A histidine is the only aromatic residue in this largely helical site on a response regulator transcription factor from Rhizobium meliloti. Small polar, charged and aliphatic side chains make up most of the rest. All structures and binding outcomes here are computed predictions, with nothing measured experimentally.

Target: MQRECPLSRRELSIVHLMSLGMTAKEIARETATSPNTVSSHIVTAKLKAGGKMTATGLVATALREGWIQ

Starting minibinder: SSSKMGIVIFVKEPKEVVEELQEKVGAELISEEDGQYELMSPKNILIIVKELESEEEAEKFKVPEGYDFEKLILDEEDAEEILEDLLEYLEQ

Co-folded model of the target and the binder:
């Protein structure tokens, strides 16, 4: 069963860009922020998604749960 | 082996974040030394709040043994939004 998406809109947009194969630097440029800001959003997203996981695990979880397409 | 979870937050003004953690999460301040604040959440997550001096020093930060740590840098960009997302996690 799919769980309800716990991610904010900002977290989802970053995870979506990750799923397109973008690096933190590319995402930062796309969102007009810094790589540190992107990294921090990824951390809060990972925590809300279930805790201990890699960035790849976060994307895989989001796809598996249907939070992103 | 089991490891405990930790979160370290680098921010320009640590006391404001410490107060939010105490008020909204119910985290207990267990140590305050050399600009480093250590709190324990009701879920037994160790939270360290430290003044951001430089990104290089934040990258070199030595986490306590026995913990898996996530590191957050709350500089000027999105800092309030990132903190809100973290608090949402910690409050649950």
């Amino acid at each position: 069963m799919q769980r309800e998406c716990p991610l904010s809109r900002r977290e989802l947009s970053i995870v979506h860009l990750m799923s397109l194969g973008m690096t933190a630097k590319e995402i930062a440029r796309e969102t007009a922020t810094s790589p540190n800001t992107v990294s921090s959003h990824i951390v809060t997203a990972k925590l809300k998604a279930g805790g201990k996981m890699t960035a790849t695990g976060l994307v895989a979880t989001a796809l598996r749960e249907g939070w992103i397409q | 082996s089991s490891s405990k979870m930790g979160i370290v937050i680098f921010v320009k003004e640590p006391k404001e974040v410490v107060e939010e953690l105490q008020e909204k999460v119910g985290a207990e301040l267990i140590s305050e030394e050399d600009g480093q604040y250590e709190l324990m959440s009701p879920k037994n997550i160790l939270i360290i709040v430290k003044e951001l001096e430089s990104e290089e020093e934040a990258e070199k930060f030595k986490v306590p043994e026995g913990y898996d740590f996530e590191k957050l840098i709350l500089d000027e960009e999105d800092a309030e939004e990132i903190l809100e997302d973290l608090l949402e996690y910690l409050e649950q």

Each variant is made from the reference, the best design so far, which only a superior variant replaces. Mutations are in the binder, and the residues they contact are the target's.

I7T+E81L+Y89I changes a strand isoleucine that grazes L47, a helix glutamate against R10 and H41, and a tyrosine on L47 and K48. The variant is far inferior by the score. I89 reaches T44, L47 and K48, but T7 and L81 make no lasting contact. Losing an acid beside R10 may be part of the cost.

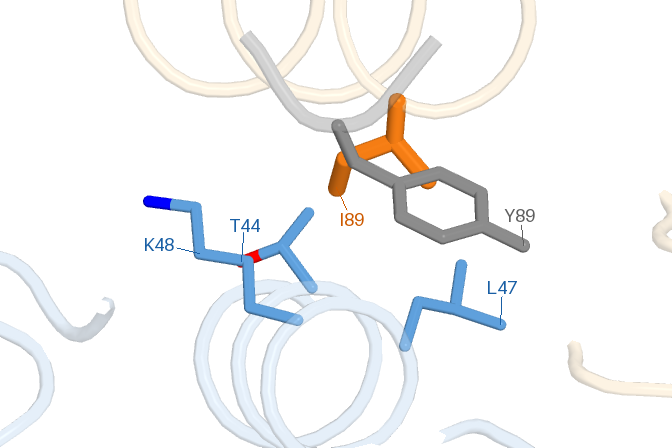
Y89I, with the old side chain gray, the new one orange and target T44, L47 and K48 blue. Dashes in these pictures mark polar contacts in a single prediction; only those that persist from model to model count as bonds in the text.

D85S+Y89F alters the same tyrosine and a helix aspartate that bonds to S8 and pairs with K48, close to the like charge of E11. This is superior by the score and becomes the reference. S85 hydrogen-bonds to both E11 and K48, while F89 keeps the tyrosine's packing. Relief of charge repulsion is a likely reason, though neither mutation is tested alone.

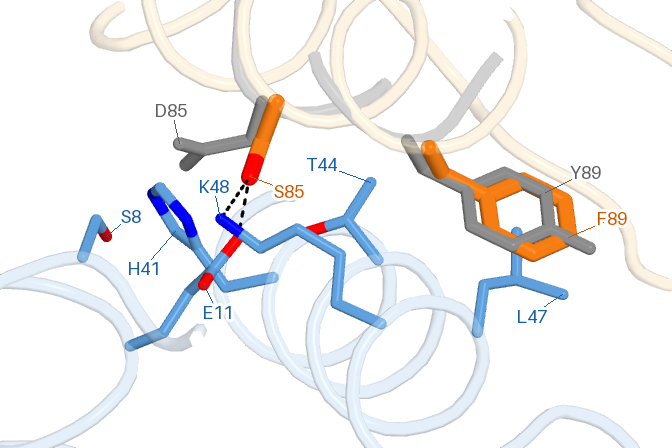
D85S+Y89F beside target S8, E11, T44, L47 and K48.

E81K+L86N+F89M replaces three helix residues: one against R10 and H41, one brushing T44 and L47, and one on L47 and K48. By the score it is far inferior. No reliable pose emerges, so repulsion between K81 and target R10 is only a guess.

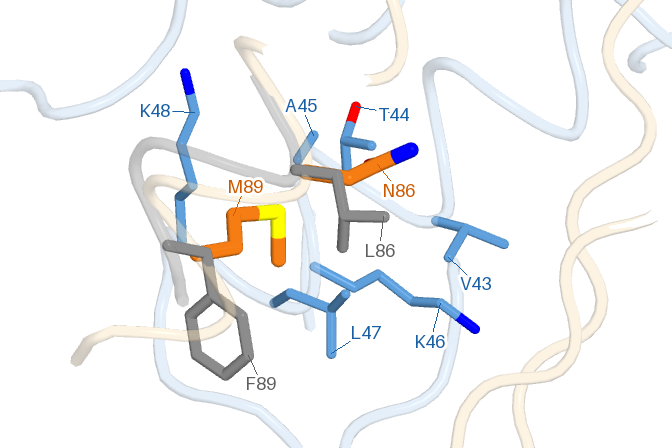
F89M+L86N laid onto the earlier pose, near target T44, L47 and K48.

In M5L+E55D+L72M, the original methionine rests on L47, the glutamate bonds to N36, and the strand leucine covers S40 and V43. The result is about level with the reference. All three replacements keep those partners, which probably explains the tie, and M72 adds T44.

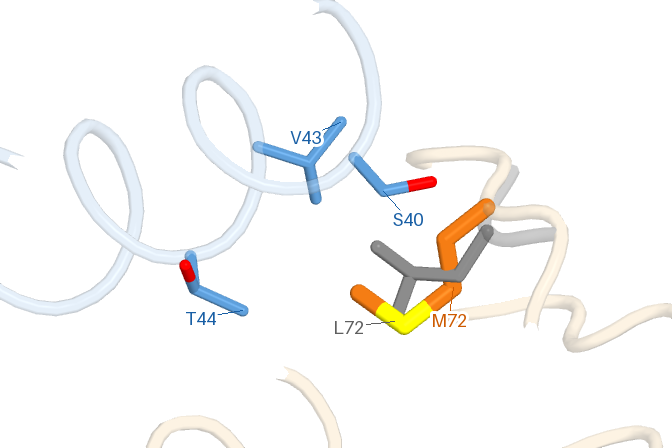
L72M with target S40, V43 and T44.

I73V+S85D shortens a strand residue that touches N36 and bonds through its backbone to S40, and removes the serine linking E11 and K48. It is inferior by the score. V73 keeps its contacts, while D85 regains the K48 salt bridge but again sits near E11, supporting the idea that a neutral residue fits better between opposite charges.

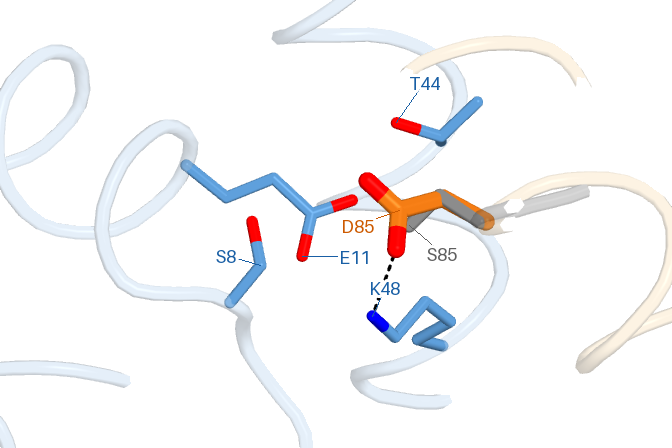
S85D among target S8, E11, T44 and K48.

E38K+L72A+S85D combines that same serine replacement with changes to a noncontacting glutamate and the leucine over S40 and V43. The score places it as inferior. A72 only skims S40 and D85 faces E11, so lost packing and repulsion may both contribute.

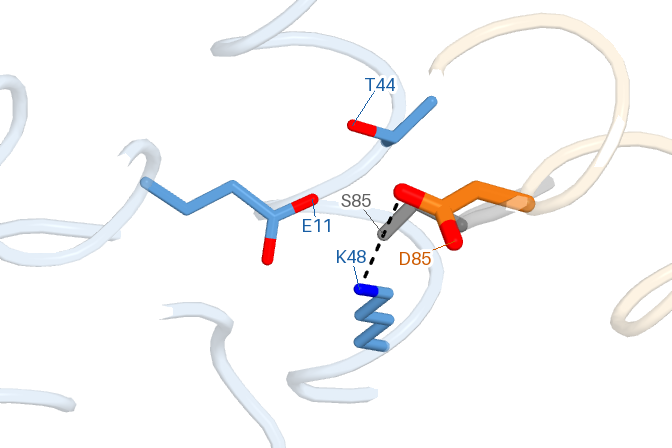
S85D near target E11, T44 and K48.

S3N+M5L+L74I changes a loop serine just reaching K52, the methionine on L47, and a leucine with no steady partner. Superior by the score, it is carried forward. N3 gains a backbone hydrogen bond with K52, L5 stays on L47, and I74 remains unengaged. The added bond plausibly helps secure the binder's N-terminus.

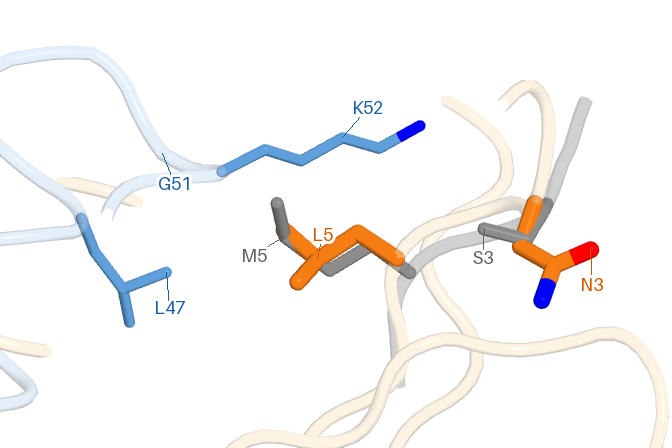
M5L+S3N with target L47, G51 and K52.

I9V+S31G+L72M mutates two strand residues outside the interface and the leucine on S40 and V43. The score is essentially unchanged. M72 trades S40 for T44 and retains V43, apparently an even exchange.

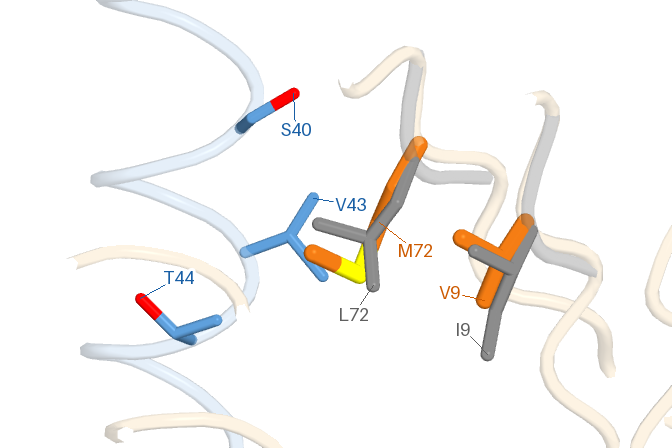
L72M+I9V with target S40, V43 and T44.

E77N+E81Y+S85Y replaces a loop glutamate bonded to S34 and T37, the glutamate against H41, and the serine between E11 and K48. It proves far inferior by the score. The binder cannot be placed with confidence; two bulky rings may crowd the helix face while the loop loses its anchor.

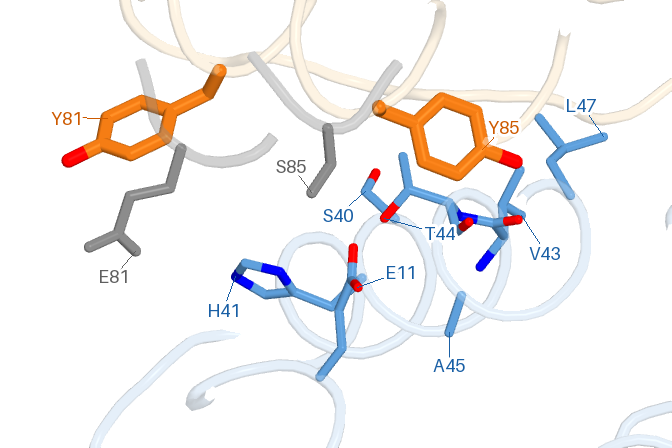
S85Y+E81Y laid onto the earlier pose, near target E11, H41 and T44.

E70S+L72W+S85G alters a strand glutamate that lies on V43 and pairs with K46, the leucine over S40 and V43, and the serine bonded to E11 and K48. This variant is far inferior by the score. Its pose is uncertain, leaving no contacts to explain the drop, although tryptophan may be too large here.

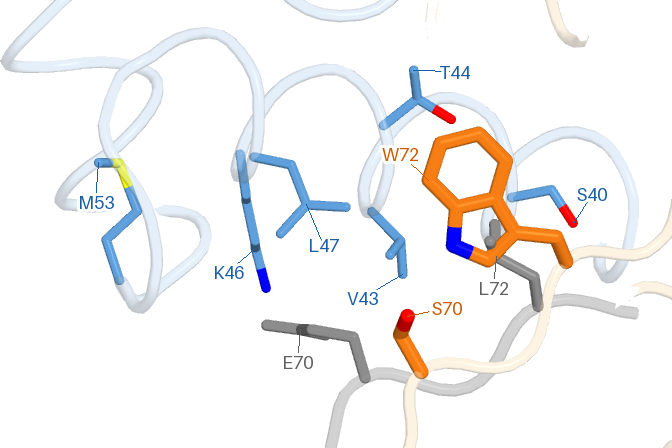
L72W+E70S with target S40, V43, T44 and K46.

V63K+L72M changes a noncontacting loop valine along with the leucine on S40 and V43. It scores on a par with the reference. K63 finds no partner and M72 holds V43 alone, suggesting that a flexible, medium-sized hydrophobe suffices.

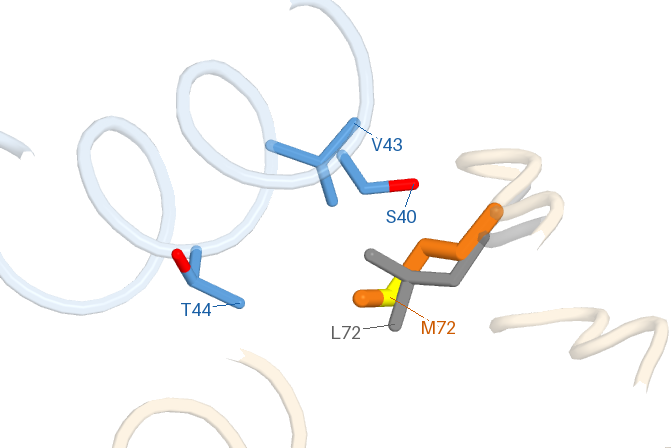
L72M beside target S40, V43 and T44.

E55L+E70L+E88F puts hydrophobes in place of glutamates that bond to N36, K46 and K48, respectively. By the score, the result is inferior. L55 scarcely reaches N36, L70 lies against V43, L47 and K52, and F88 rests on K48. The added packing seems not to repay the lost hydrogen bonding and salt bridges.

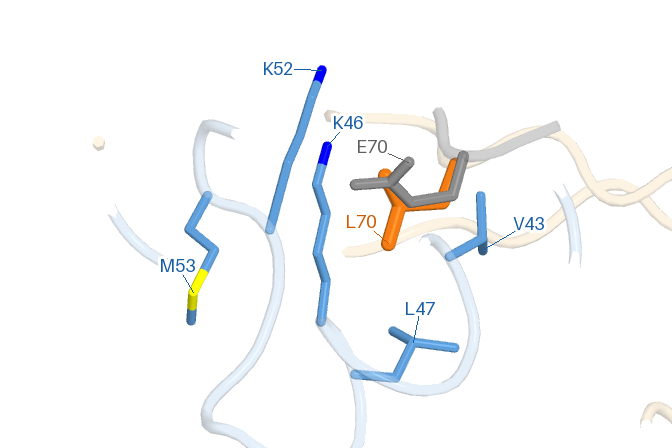
E70L with target V43, K46, L47 and K52.

E77K+E88A reverses the charge of the loop residue bonded to S34 and T37 and trims the salt-bridge partner of K48. The pair is inferior by the score. Neither new residue holds a contact, and binder D78 loses R10 and H41, so the disruption appears to spread along the loop.

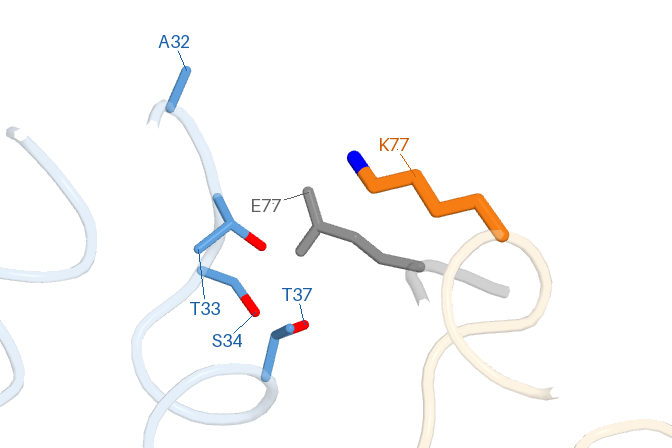
E77K near target A32, T33, S34 and T37.

K4P+E38R+E55D changes a loop lysine grazing K52, a noncontacting glutamate, and the glutamate bonded to N36. It is superior by the score and takes over as the reference. D55 keeps the N36 bond, and neither P4 nor R38 engages the target, but binder S1 gains a backbone hydrogen bond with K52. Proline might stiffen the terminus, though its effect is not isolated.

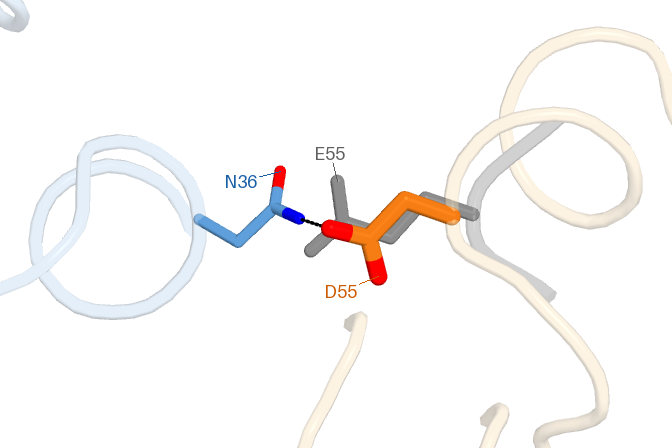
E55D beside target N36.

E70F+D78N removes the strand acid paired with K46 and a loop acid that pairs with R10 and bonds to H41. The variant ranks far inferior by the score. F70 spreads over V43, K46, L47 and G51, while N78 holds only T37. Both original salt bridges vanish, as do the terminal bonds to K52, probably outweighing a new bridge from binder E81 to R10.

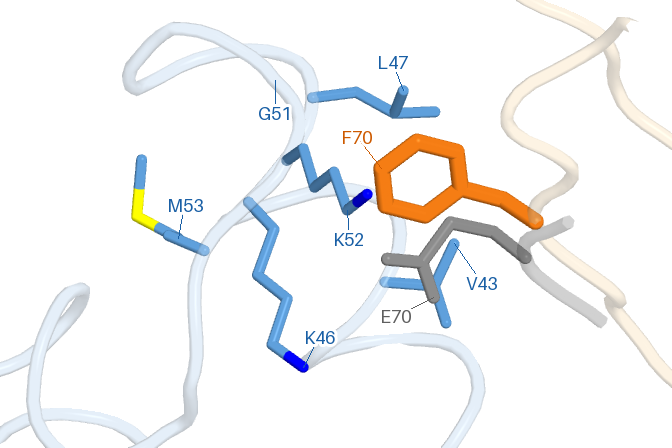
E70F with target V43, K46, L47 and G51.

D68E+L72F+E77D lengthens the acid paired with K52, enlarges the leucine on S40 and V43, and shortens the acid bonded to S34 and T37. By the score it is far inferior. E68 loses the salt bridge, F72 adds T44, and D77 retains only the hydrogen bonds involving backbone. With every charge preserved, side-chain reach and bulk are the likely causes.

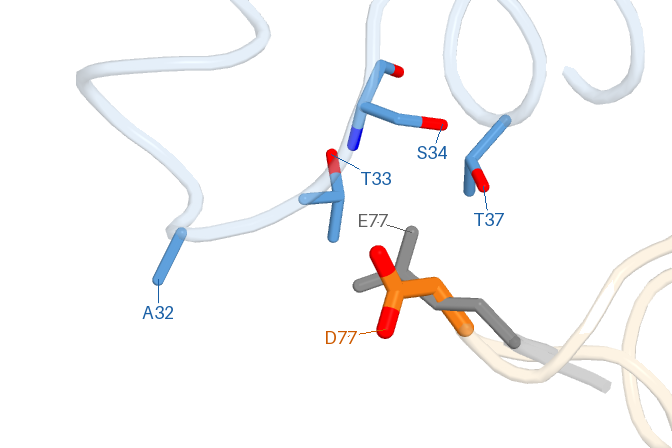
E77D near target A32, T33, S34 and T37.

The best design overall carries S3N+K4P+M5L+E38R+E55D+L74I+D85S+Y89F and is far superior to the start by the score, with a confidently predicted interface.

Final design: SSNPLGIVIFVKEPKEVVEELQEKVGAELISEEDGQYRLMSPKNILIIVKELESDEEAEKFKVPEGYDFEKLIIDEEDAEEILESLLEFLEQ

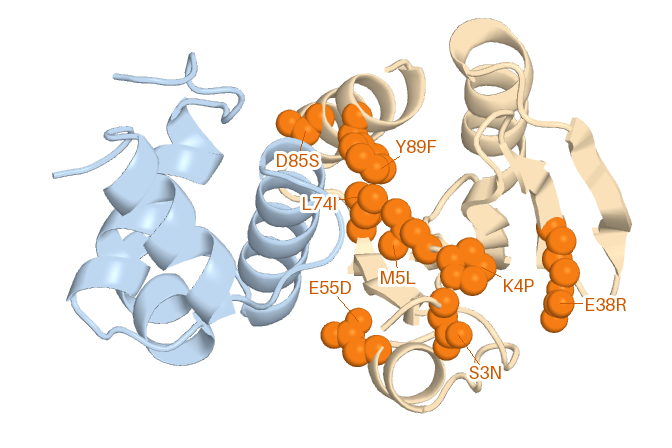
The final complex, with the target pale blue, the binder pale orange and side chains that differ from the start as orange spheres.

The predictions favor a binder with modest hydrophobic packing surrounded by well-placed acids. Binder L72 covers target S40 and V43, where methionine is also tolerated, and I82 sits on S40 and H41. Binder L5 and F89 share target L47. The acids to keep are D68 for target K52, E70 for K46, E77 for S34 and T37, D78 and E81 for R10 and H41, and E88 for K48. Either acid at binder position 55 can bond to N36.

Between target E11 and K48, the favored residue is a small, neutral hydrogen-bonder, serine at binder position 85. Backbone hydrogen bonds link binder I73 to target S40 and the binder's N-terminus to K52. Although every mutation is judged in combination with others, the predictions argue against aspartate at 85, alanine or aromatics at 72, replacing the acids at 77, 78 and 81, and trading salt bridges for extra hydrophobic surface.